The target was a protein containing a C-terminal domain of the chromosomal replication initiator DnaA: MNDKEKELWRVIDNVIKCCAIELQNGELSITREDVLGKSRAENLVMARCMVVEQMIHAGFSITTIATVLNRTVSAVRHLSKMSYTYISTSRVYRLATAQATLLNKDVEPICI

The starting binder was an antibody Fv: VH: QVQLQESGPGLVAPSQSLSITCTVSGFSLDDYPVNWVRQPPGKGLEWLGMINSLGNTLYNSALKSRLSISKDNSKSQVFLKMNSLHTDDTARYYCARIRLYKMDYWGQGTTLTVSS VL: DIVLTQSPASLSASVGETVTITCRASGNILIFLAWYQQKQGKSPQLLVYYASNLADGVPSRFSGSGSGTQYSLKINSLQPDDFGSYYCQHSFNVLYTFGGGTKLEIK

Backbone model:
């Protein structure tokens, strides 16, 4: 697994941690497989949206995000749009996103 | 080098529309969101809106009915359109790159005067 | 929406003094606060992000602090090149809002 893939999984794992705390009250862990899966459960949809949001602001390309999430580019764009809706309507989503950003705040390698 | 440069019409009449272009280099619009920020003469900074790397937009709620942000990745350009101009829209307009929710690189800005 | 209130609106100080500029948020922004410096006739430049992290190339005499709703920018040993305007900005909720600014005049 190359250094970029390691960083992508670290971003995903940090999102999962924050979702477990803020969306699940620490009760059930969301897995990597859950995030990559097809379930429409709202906590999983929120987790996927949050991964997309974090990766956008960290400078990952849409094709990289789509590949990591095993989804089409169109689906990734939709998740990004849904993230903005959740930000405006869900206090727990806003808190989880903020905590994920703090965990991912270190300067990450960016391809030049 | 990361660079952003704004260009626009300079002078526009009230009730007309504004179109300002932000040309970027040293990074891809596929990778980073871009903000628009304005500064009226002698006043502070006002966020107008953003377009993310995927093409989704968010706007300042007070201005959202008059604003449109779009981009052309192949030309490395972001566009700000504002309709129904008023003299209060006179300002210096900046574009800025967003990384990790901060504006790390700014253009030099371009001045718009809205006057009869 | 969260409003940022900067104080003071203007400030005069001598070279070598230490000054502090404050930024108060109307709601908790969790440290999602940045500080920008704008010299006369120039674009803003990032100084501090996440409340206390210095941007690359920013002198260590600048420091940011705070959490929750109360934030400060401190400039130790003021230099002539430090005069200009300073703005706080939050990005909590992916909406970006600036404070009203502080004009720092040296001597």
């Amino acid at each position: 697994m190359n250094d970029k893939e390691k960083e992508l999984w670290r971003v995903i794992d940090n999102v999962i941690k924050c979702c477990a705390i803020e969306l699940q009250n620490g009760e059930l862990s969301i897995t990597r497989e859950d995030v990559l899966g097809k379930s429409r459960a709202e906590n999983l949809v929120m987790a996927r949206c949050m991964v997309v949001e974090q990766m956008i602001h960290a400078g990952f390309s849409i094709t990289t995000i789509a590949t990591v999430l095993n989804r089409t580019v169109s689906a990734v764009r939709h998740l990004s749009k849904m993230s903005y809706t959740y930000i405006s309507t869900s206090r727990v989503y806003r808190l989880a996103t903020a905590q994920a950003t703090l965990l991912n705040k270190d300067v990450e390698p960016i391809c030049i | 080098q990361v660079q952003l440069q704004e260009s626009g019409p300079g002078l526009v009449a009230p009730s007309q529309s504004l179109s300002i272009t932000c040309t970027v280099s040293g990074f891809s619009l596929d990778d980073y969101p871009v903000n628009w920020v304005r500064q009226p003469p002698g006043k502070g900074l006002e966020w107008l809106g953003m377009i993310n790397s995927l093409g989704n937009t968010l706007y300042n709620s007070a201005l959202k009915s008059r604003l449109s942000i779009s981009k052309d990745n192949s030309k490395s350009q972001v566009f700000l359109k504002m309709n129904s101009l008023h003299t209060d829209d006179t300002a210096r307009y900046y574009c800025a790159r967003i990384r990790l929710y901060k504006m790390d690189y700014w253009g030099q800005g371009t001045t718009l005067t809205v006057s009869s | 929406d969260i409003v940022l209130t900067q104080s003071p609106a203007s400030l005069s100080a001598s070279v070598g003094e230490t000054v502090t500029i404050t930024c108060r948020a109307s709601g908790n922004i969790l440290i999602f606060l940045a500080w920008y410096q704008q010299k006369q006739g120039k674009s803003p430049q990032l100084l501090v992000y996440y409340a206390s992290n210095l941007a690359d190339g920013v002198p260590s005499r600048f420091s940011g602090s705070g959490s929750g709703t109360q934030y400060s920018l401190k400039i130790n040993s003021l230099q002539p090149d430090d005069f200009g305007s300073y703005y706080c900005q939050h990005s909590f909720n992916v909406l970006y809002t600036f404070g009203g600014g502080t004009k720092l005049e040296i001597k």

The site was mostly helical. The heavy chain met target residues Glu53 to Ile62 and Val76 to Tyr84, while the light chain lay along Ile87 to Lys105. Numbering is sequential along each chain, not by an antibody scheme, and residues without a heavy-chain or light-chain label belong to the target. All structures were computed, and every outcome came from comparing predicted interfaces rather than from measurement.

## Round 1

Heavy-chain leucine 58 was changed to tyrosine and light-chain asparagine 53 to glutamate. The leucine had rested on Tyr84, and the asparagine had grazed Lys105. Computed binding fell sharply. The tyrosine stayed on Tyr84 and the glutamate formed a salt bridge with Lys105, but heavy-chain Asn52 lost its hydrogen bond to Tyr84 and its contact with Ile56, which may have contributed.

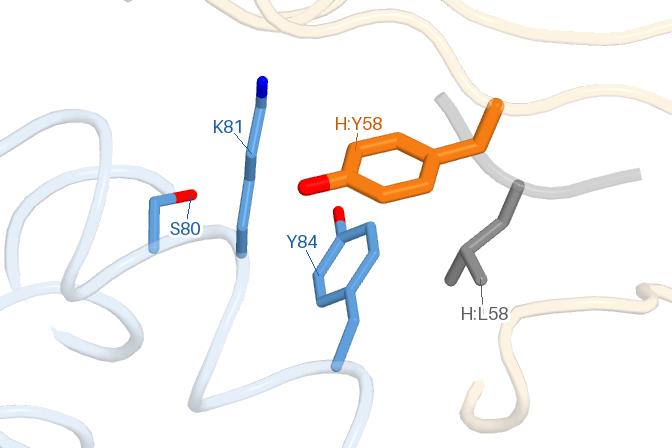
Heavy-chain leucine 58 to tyrosine near Ser80, Lys81 and Tyr84, with the old side chain gray, the new one orange and target residues blue. Here and below, any dashes link polar atoms that lie close in one sampled model; the text counts only contacts that most of the models share.

## Round 2

The mutations were heavy-chain leucine 54 to valine and leucine 58 to tryptophan. The first had sat among Ile56, Ile62, Val76 and Arg77, the second against Tyr84. Predicted binding was about unchanged. The shorter valine no longer reached Val76, and the tryptophan kept Tyr84. Heavy-chain Asn52 lost the same contacts as in round 1, so that loss alone could not explain the earlier drop.

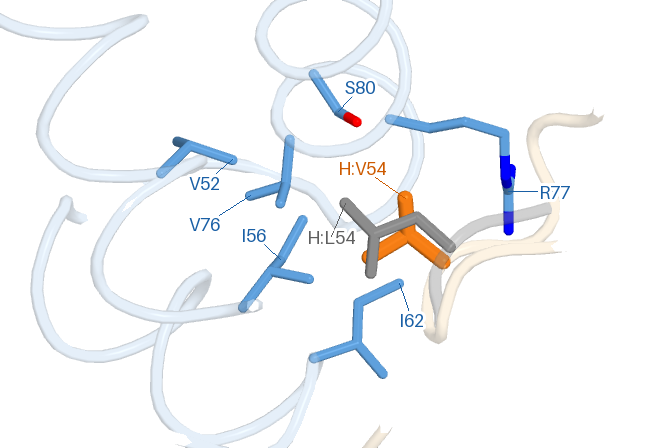
Heavy-chain leucine 54 to valine, with Ile56, Ile62, Val76 and Arg77.

## Round 3

This round combined heavy-chain leucine 54 to proline, heavy-chain arginine 99 to tryptophan and light-chain asparagine 93 to serine. The leucine had occupied the Ile56–Val76 pocket, the arginine had brushed His57, Ala58, Val107 and Glu108, and the asparagine had hydrogen-bonded to Arg94. The design was predicted to bind more weakly. The tryptophan bonded to the Ala58 backbone and the serine to Glu53, perhaps too little to offset losing Arg94 there and Val76 at the proline.

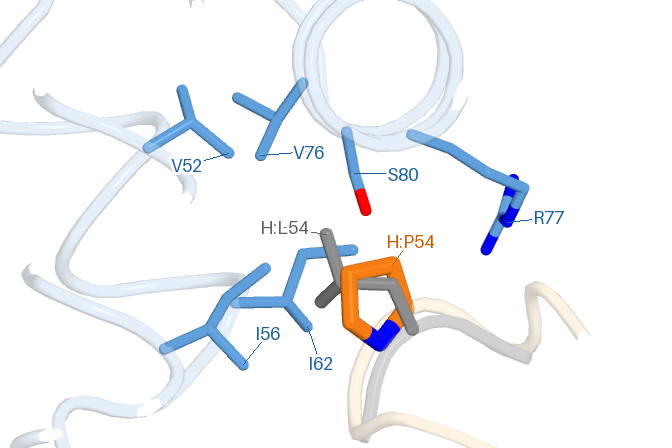
Heavy-chain leucine 54 to proline among Ile56, Ile62, Val76 and Arg77.

## Round 4

Light-chain tyrosine 50, which lay against Lys105, went to aspartate, and light-chain tyrosine 96, at the edge of His57, to asparagine. The pair came out far behind in the prediction. Neither replacement held a steady target contact. Aspartate might have paired with the lysine, but it was probably too short to replace a ring lying along that side chain.

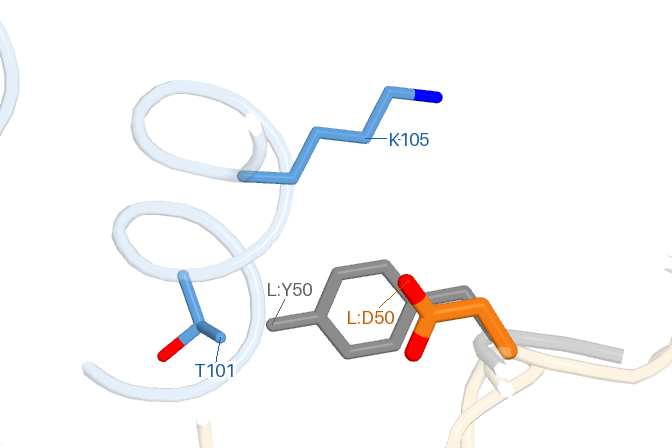
Light-chain tyrosine 50 to aspartate, with Thr101 and Lys105.

## Round 5

Heavy-chain isoleucine 98 was changed to methionine and light-chain alanine 51 to valine. The isoleucine had only skimmed His57, and the alanine had no steady target contact. Computed binding went up, making this the best design so far. The methionine settled against His57, and heavy-chain Tyr101 gained a backbone hydrogen bond to it. The longer, flexible side chain was the likelier cause, although the valine, still off the target, could have acted indirectly.

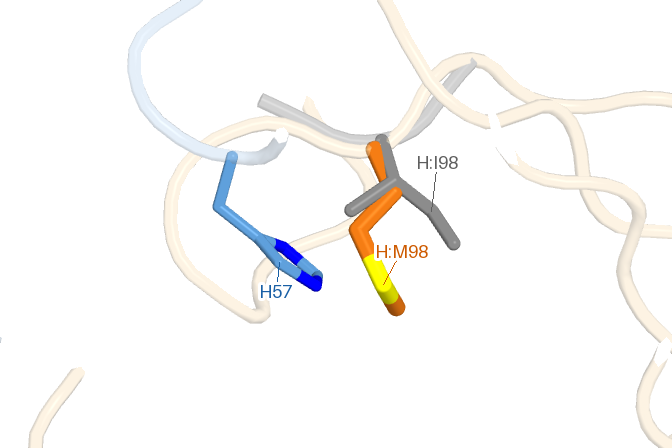
Heavy-chain isoleucine 98 to methionine beside His57.

## Round 6

Heavy-chain aspartate 30 to valine was paired with light-chain valine 94 to tryptophan. The aspartate had hovered by Phe60, Ser61 and Ile62, and the original valine had touched Tyr84 and Ser88. The result was predicted to bind much more weakly. The new valine remained peripheral, while the tryptophan spread across Tyr84, Ile87 and Thr97. Its bulk may have displaced heavy-chain Tyr101, which lost its hydrogen bond to Glu53.

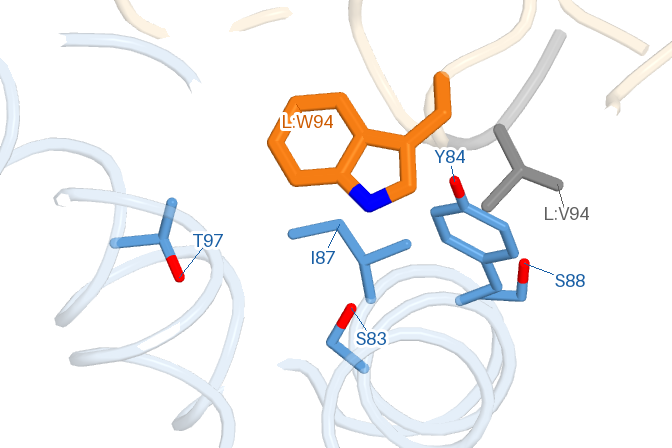
Light-chain valine 94 to tryptophan, with Tyr84, Ile87, Ser88 and Thr97.

## Round 7

Heavy-chain tyrosines 32 and 101 were each changed to serine. The first had covered Gly59, and the second had bonded to Glu53 while lying on His57 and Thr101. Computed binding went down. Heavy-chain Ser32 left the target, and heavy-chain Ser101 made only a hydrogen bond to His57. The serines kept a hydroxyl but apparently lacked the rings' reach and surface.

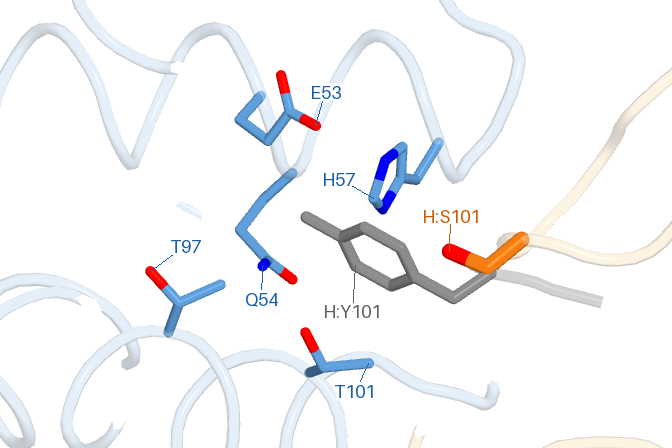
Heavy-chain tyrosine 101 to serine near Glu53, His57 and Thr101.

## Round 8

The mutations were heavy-chain asparagine 56 to valine and leucine 100 to lysine. The asparagine had touched Lys81 and hydrogen-bonded to Ser80 and the Arg77 backbone. The leucine had contacted His57, Ala58 and Lys105, with a backbone bond to His57. This pair came out ahead in the prediction and was carried forward.

The valine traded hydrogen bonds for nonpolar contact with Lys81 and Tyr84. The lysine kept the His57 bond, added bonds to the Lys105 and Val107 backbones, and formed a salt bridge with Glu108, as did heavy-chain Arg99. Positive charge plausibly suited this loop's carbonyls and acidic side chain, though the valine may have helped too.

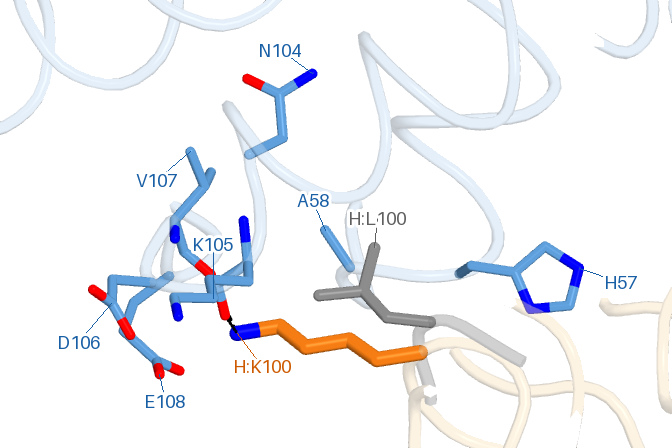
Heavy-chain leucine 100 to lysine, with His57, Lys105, Val107 and Glu108.

## Round 9

Heavy-chain tyrosine 32 went to phenylalanine, light-chain phenylalanine 32 to tyrosine and light-chain tyrosine 96 to tryptophan. They had respectively covered Gly59, lain on Ala98 and Thr101, and grazed His57. The prediction came out about level. Those contacts persisted, and the new tyrosine hydrogen-bonded to Thr101 and the Thr97 backbone. Heavy-chain Tyr101 lost its backbone bond to His57, possibly cancelling the gain.

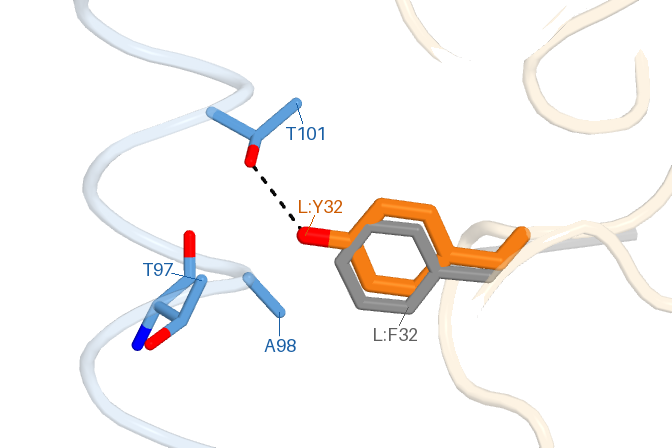
Light-chain phenylalanine 32 to tyrosine beside Thr97, Ala98 and Thr101.

## Round 10

Heavy-chain leucine 54, in the Ile56–Val76 pocket, was changed to isoleucine, and heavy-chain leucine 58, on Tyr84, to threonine. Weaker binding was predicted. Both replacements kept those contacts, and the isoleucine added Ser80. Heavy-chain Asp30 slipped off Ile62 and light-chain Val94 off Ser88, but the contacts gave no clear explanation.

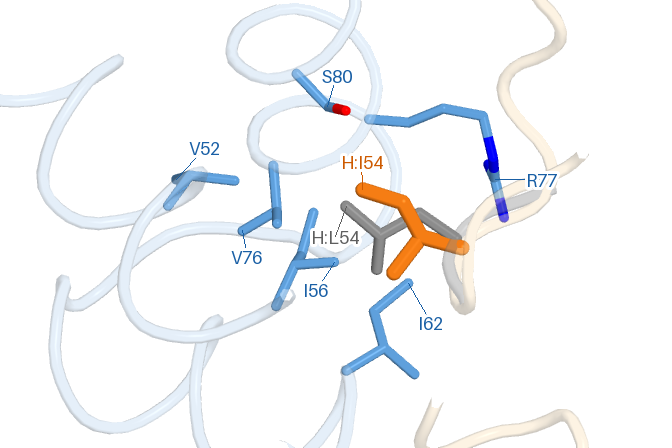
Heavy-chain leucine 54 to isoleucine, with Ile56, Ile62, Val76 and Ser80.

## Round 11

Heavy-chain aspartate 31 to asparagine came with heavy-chain tyrosine 32 to isoleucine. The aspartate had skirted Ile56 and the Gly59–Ser61 loop, and the tyrosine had rested on Gly59. Computed binding hardly moved. The isoleucine lost touch with the target, while the asparagine contacted Ser61 and bonded to the Gly59 backbone, perhaps an even trade.

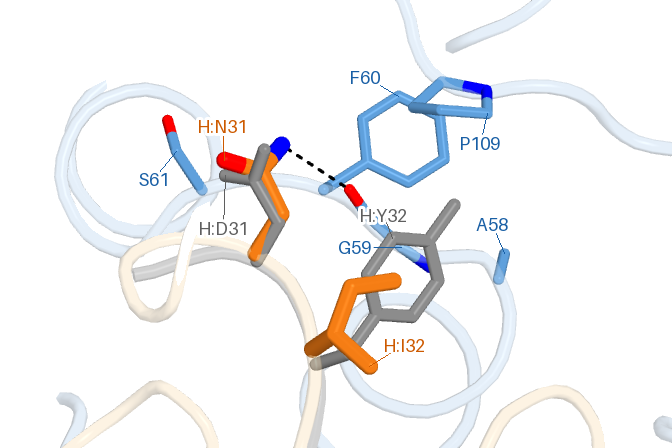
Heavy-chain aspartate 31 to asparagine and tyrosine 32 to isoleucine, near Gly59, Phe60 and Ser61.

## Round 12

Heavy-chain aspartate 31, still at the fringe of that loop, went to serine, and heavy-chain asparagine 52 to leucine. The asparagine had touched Ile56 and hydrogen-bonded to Ser80 and Tyr84. The design fell far behind in the prediction. The serine bonded to the Gly59 backbone, much as asparagine had in round 11, which cast suspicion on the leucine. It touched only Tyr84 and had no polar group to satisfy the two target hydroxyls.

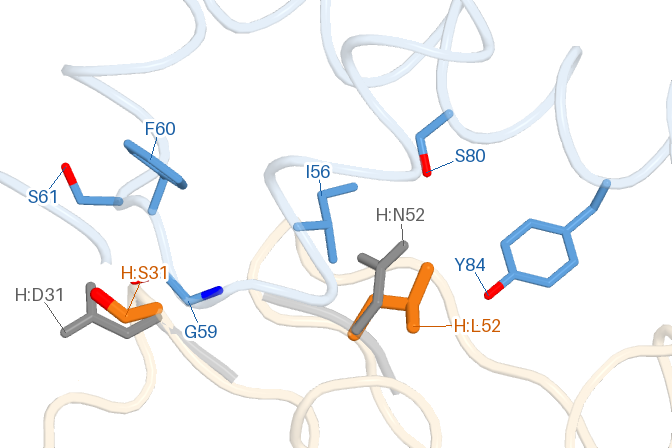
Heavy-chain aspartate 31 to serine and asparagine 52 to leucine, with Gly59, Ser80 and Tyr84.

## Round 13

This round combined heavy-chain leucine 54 to phenylalanine, light-chain isoleucine 31 to proline and light-chain phenylalanine 32 to tyrosine. The leucine had contacted Ile56, Ile62, Val76 and Arg77. Both light-chain residues had lain on Ala98 and Thr101, the isoleucine also on Leu102. The design was predicted to bind more tightly and became the best design so far.

The new phenylalanine reached further, adding Ile65 and Val73. The proline kept its predecessor's contacts, and the tyrosine again bonded to Thr97 and Thr101. Those bonds had brought no net gain in round 9, so better filling of the hydrophobic pocket seemed the likeliest cause, though no mutation was tested alone.

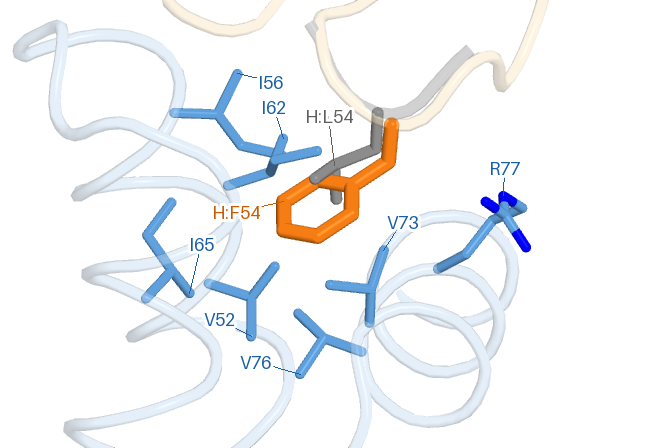
Heavy-chain leucine 54 to phenylalanine among Ile56, Ile62, Ile65, Val73 and Val76.

## Round 14

Heavy-chain phenylalanine 54, deep in that pocket, was changed to tyrosine, and light-chain tyrosine 50, on Thr101 and Lys105, to tryptophan. Computed binding dropped steeply. The tryptophan kept the same partners. The new tyrosine bonded to the Phe60 backbone and gained Val52 and Ser61 but left Val73, while heavy-chain Asp30 lost its backbone bond to Ile62. Accommodating a hydroxyl may have shifted the ring and the neighboring loop.

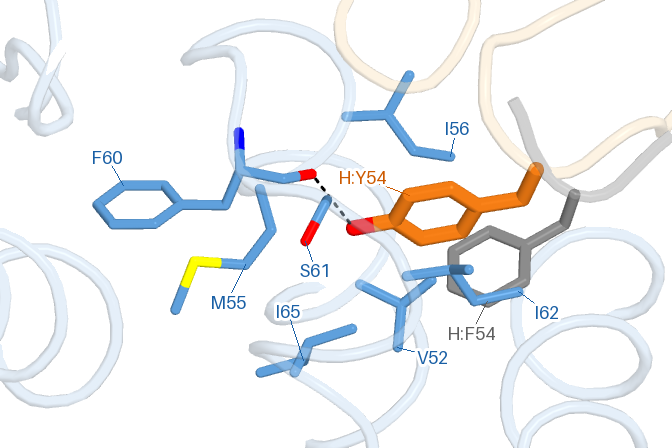
Heavy-chain phenylalanine 54 to tyrosine, with Val52, Phe60, Ser61 and Ile62.

## Round 15

The mutations were heavy-chain phenylalanine 54 to isoleucine and light-chain leucine 30 to proline. The ring had filled the pocket, and the leucine had grazed Ala98. Much weaker binding was predicted. The isoleucine fell short of Ile65 and Val73, probably leaving a cavity, and the heavy-chain Asp30 bond to Ile62 was lost. The proline met Ala98 as light-chain Pro31 left it, so it may have shared the blame.

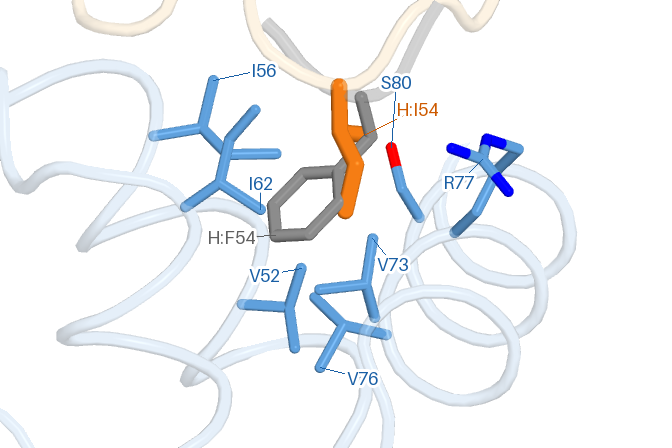
Heavy-chain phenylalanine 54 to isoleucine near Ile56, Ile62, Val73 and Val76.

## Round 16

Heavy-chain aspartate 30, which touched Ile62 and bonded to it backbone to backbone, went to histidine. Light-chain phenylalanine 92, on Arg94, went to tyrosine. Predicted binding held roughly steady, and so did the contacts. A backbone bond needs no particular side chain, and the added hydroxyl found no target partner.

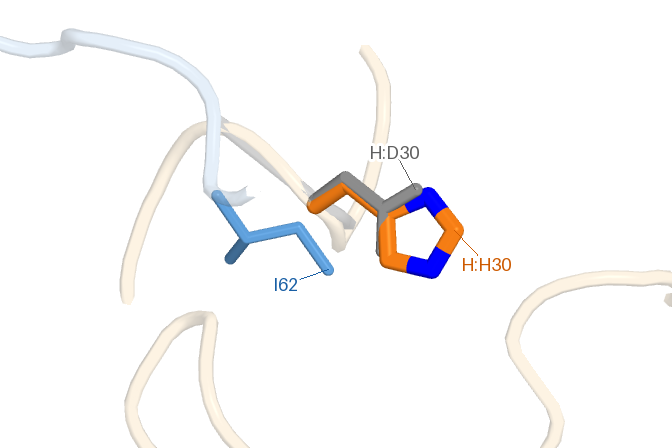
Heavy-chain aspartate 30 to histidine beside Ile62.

## Round 17

Light-chain phenylalanine 92 was changed to alanine and light-chain valine 94 to glycine. They had rested on Arg94 and on Tyr84 and Ile87, respectively. Computed binding stayed about the same. Both small residues only brushed the target, suggesting that this edge of the interface contributed little.

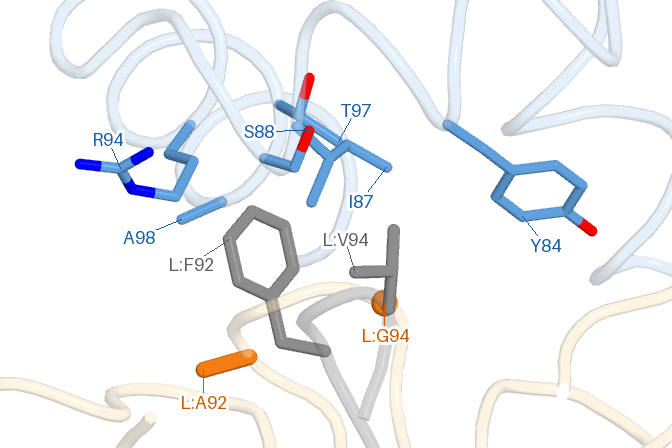
Light-chain phenylalanine 92 to alanine and valine 94 to glycine, with Tyr84, Ile87 and Arg94.

## Round 18

In the heavy chain, phenylalanine 54 went to isoleucine, leucine 58 to glycine and arginine 99 to tyrosine. They had respectively filled the pocket, leaned on Tyr84 and formed a salt bridge with Glu108. The combination came out behind in the prediction. The isoleucine lost Ile56, Ile65, Val73 and the backbone bond to Arg77, and the glycine made no steady contact. The tyrosine lay on Ala58 and Gly59 and hydrogen-bonded to Glu108, evidently without making up the losses.

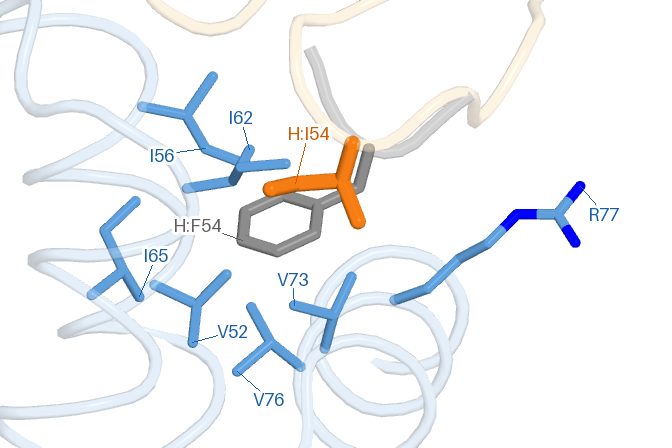
Heavy-chain phenylalanine 54 to isoleucine, with Ile56, Ile62, Ile65, Val73 and Val76.

## The final design

The best overall came from round 13 and was predicted to bind much more tightly than the start, with a confidently modelled interface. It carried heavy-chain Phe54, Val56, Met98 and Lys100, and light-chain Pro31, Tyr32 and Val51: VH: QVQLQESGPGLVAPSQSLSITCTVSGFSLDDYPVNWVRQPPGKGLEWLGMINSFGVTLYNSALKSRLSISKDNSKSQVFLKMNSLHTDDTARYYCARMRKYKMDYWGQGTTLTVSS VL: DIVLTQSPASLSASVGETVTITCRASGNILPYLAWYQQKQGKSPQLLVYYVSNLADGVPSRFSGSGSGTQYSLKINSLQPDDFGSYYCQHSFNVLYTFGGGTKLEIK

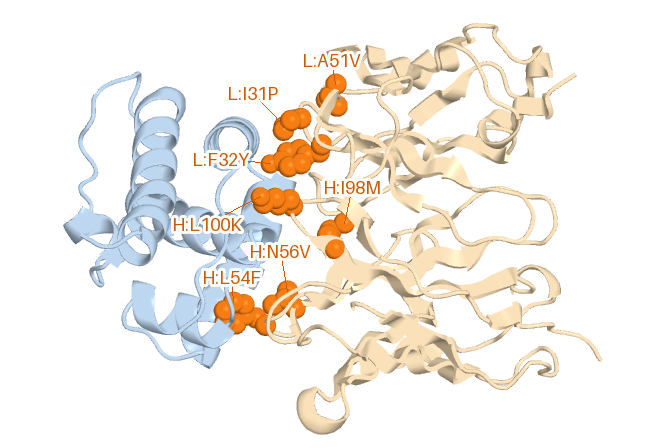
The whole final complex, with the target pale blue, the binder pale orange and side chains that differ from the start as orange spheres.

## What the predictions favor

Mutations always came in groups, so these preferences are inferences. The predictions favor phenylalanine at heavy-chain 54, filling the pocket of Ile56, Ile62, Ile65, Val73 and Val76, with a polar asparagine at heavy-chain 52 for Ser80 and Tyr84. They favor methionine at heavy-chain 98 against His57, tyrosine at heavy-chain 101 reaching Glu53, and positive side chains at heavy-chain 99 and 100 facing Glu108 and its loop. Nonpolar residues at heavy-chain 56 and 58 suit Tyr84, and tyrosines at light-chain 32 and 50 suit the stretch from Thr97 to Lys105.

They argue against shrinking heavy-chain Phe54 or giving it a hydroxyl, making heavy-chain 52 nonpolar, replacing heavy-chain Tyr101 or light-chain Tyr50 with short polar residues, and putting tryptophan at light-chain 94. Heavy-chain 30 to 32 and light-chain 92 appeared more tolerant. A new hydrogen bond or salt bridge did not by itself ensure tighter predicted binding; the favored designs added contacts while keeping the pocket and His57 engaged.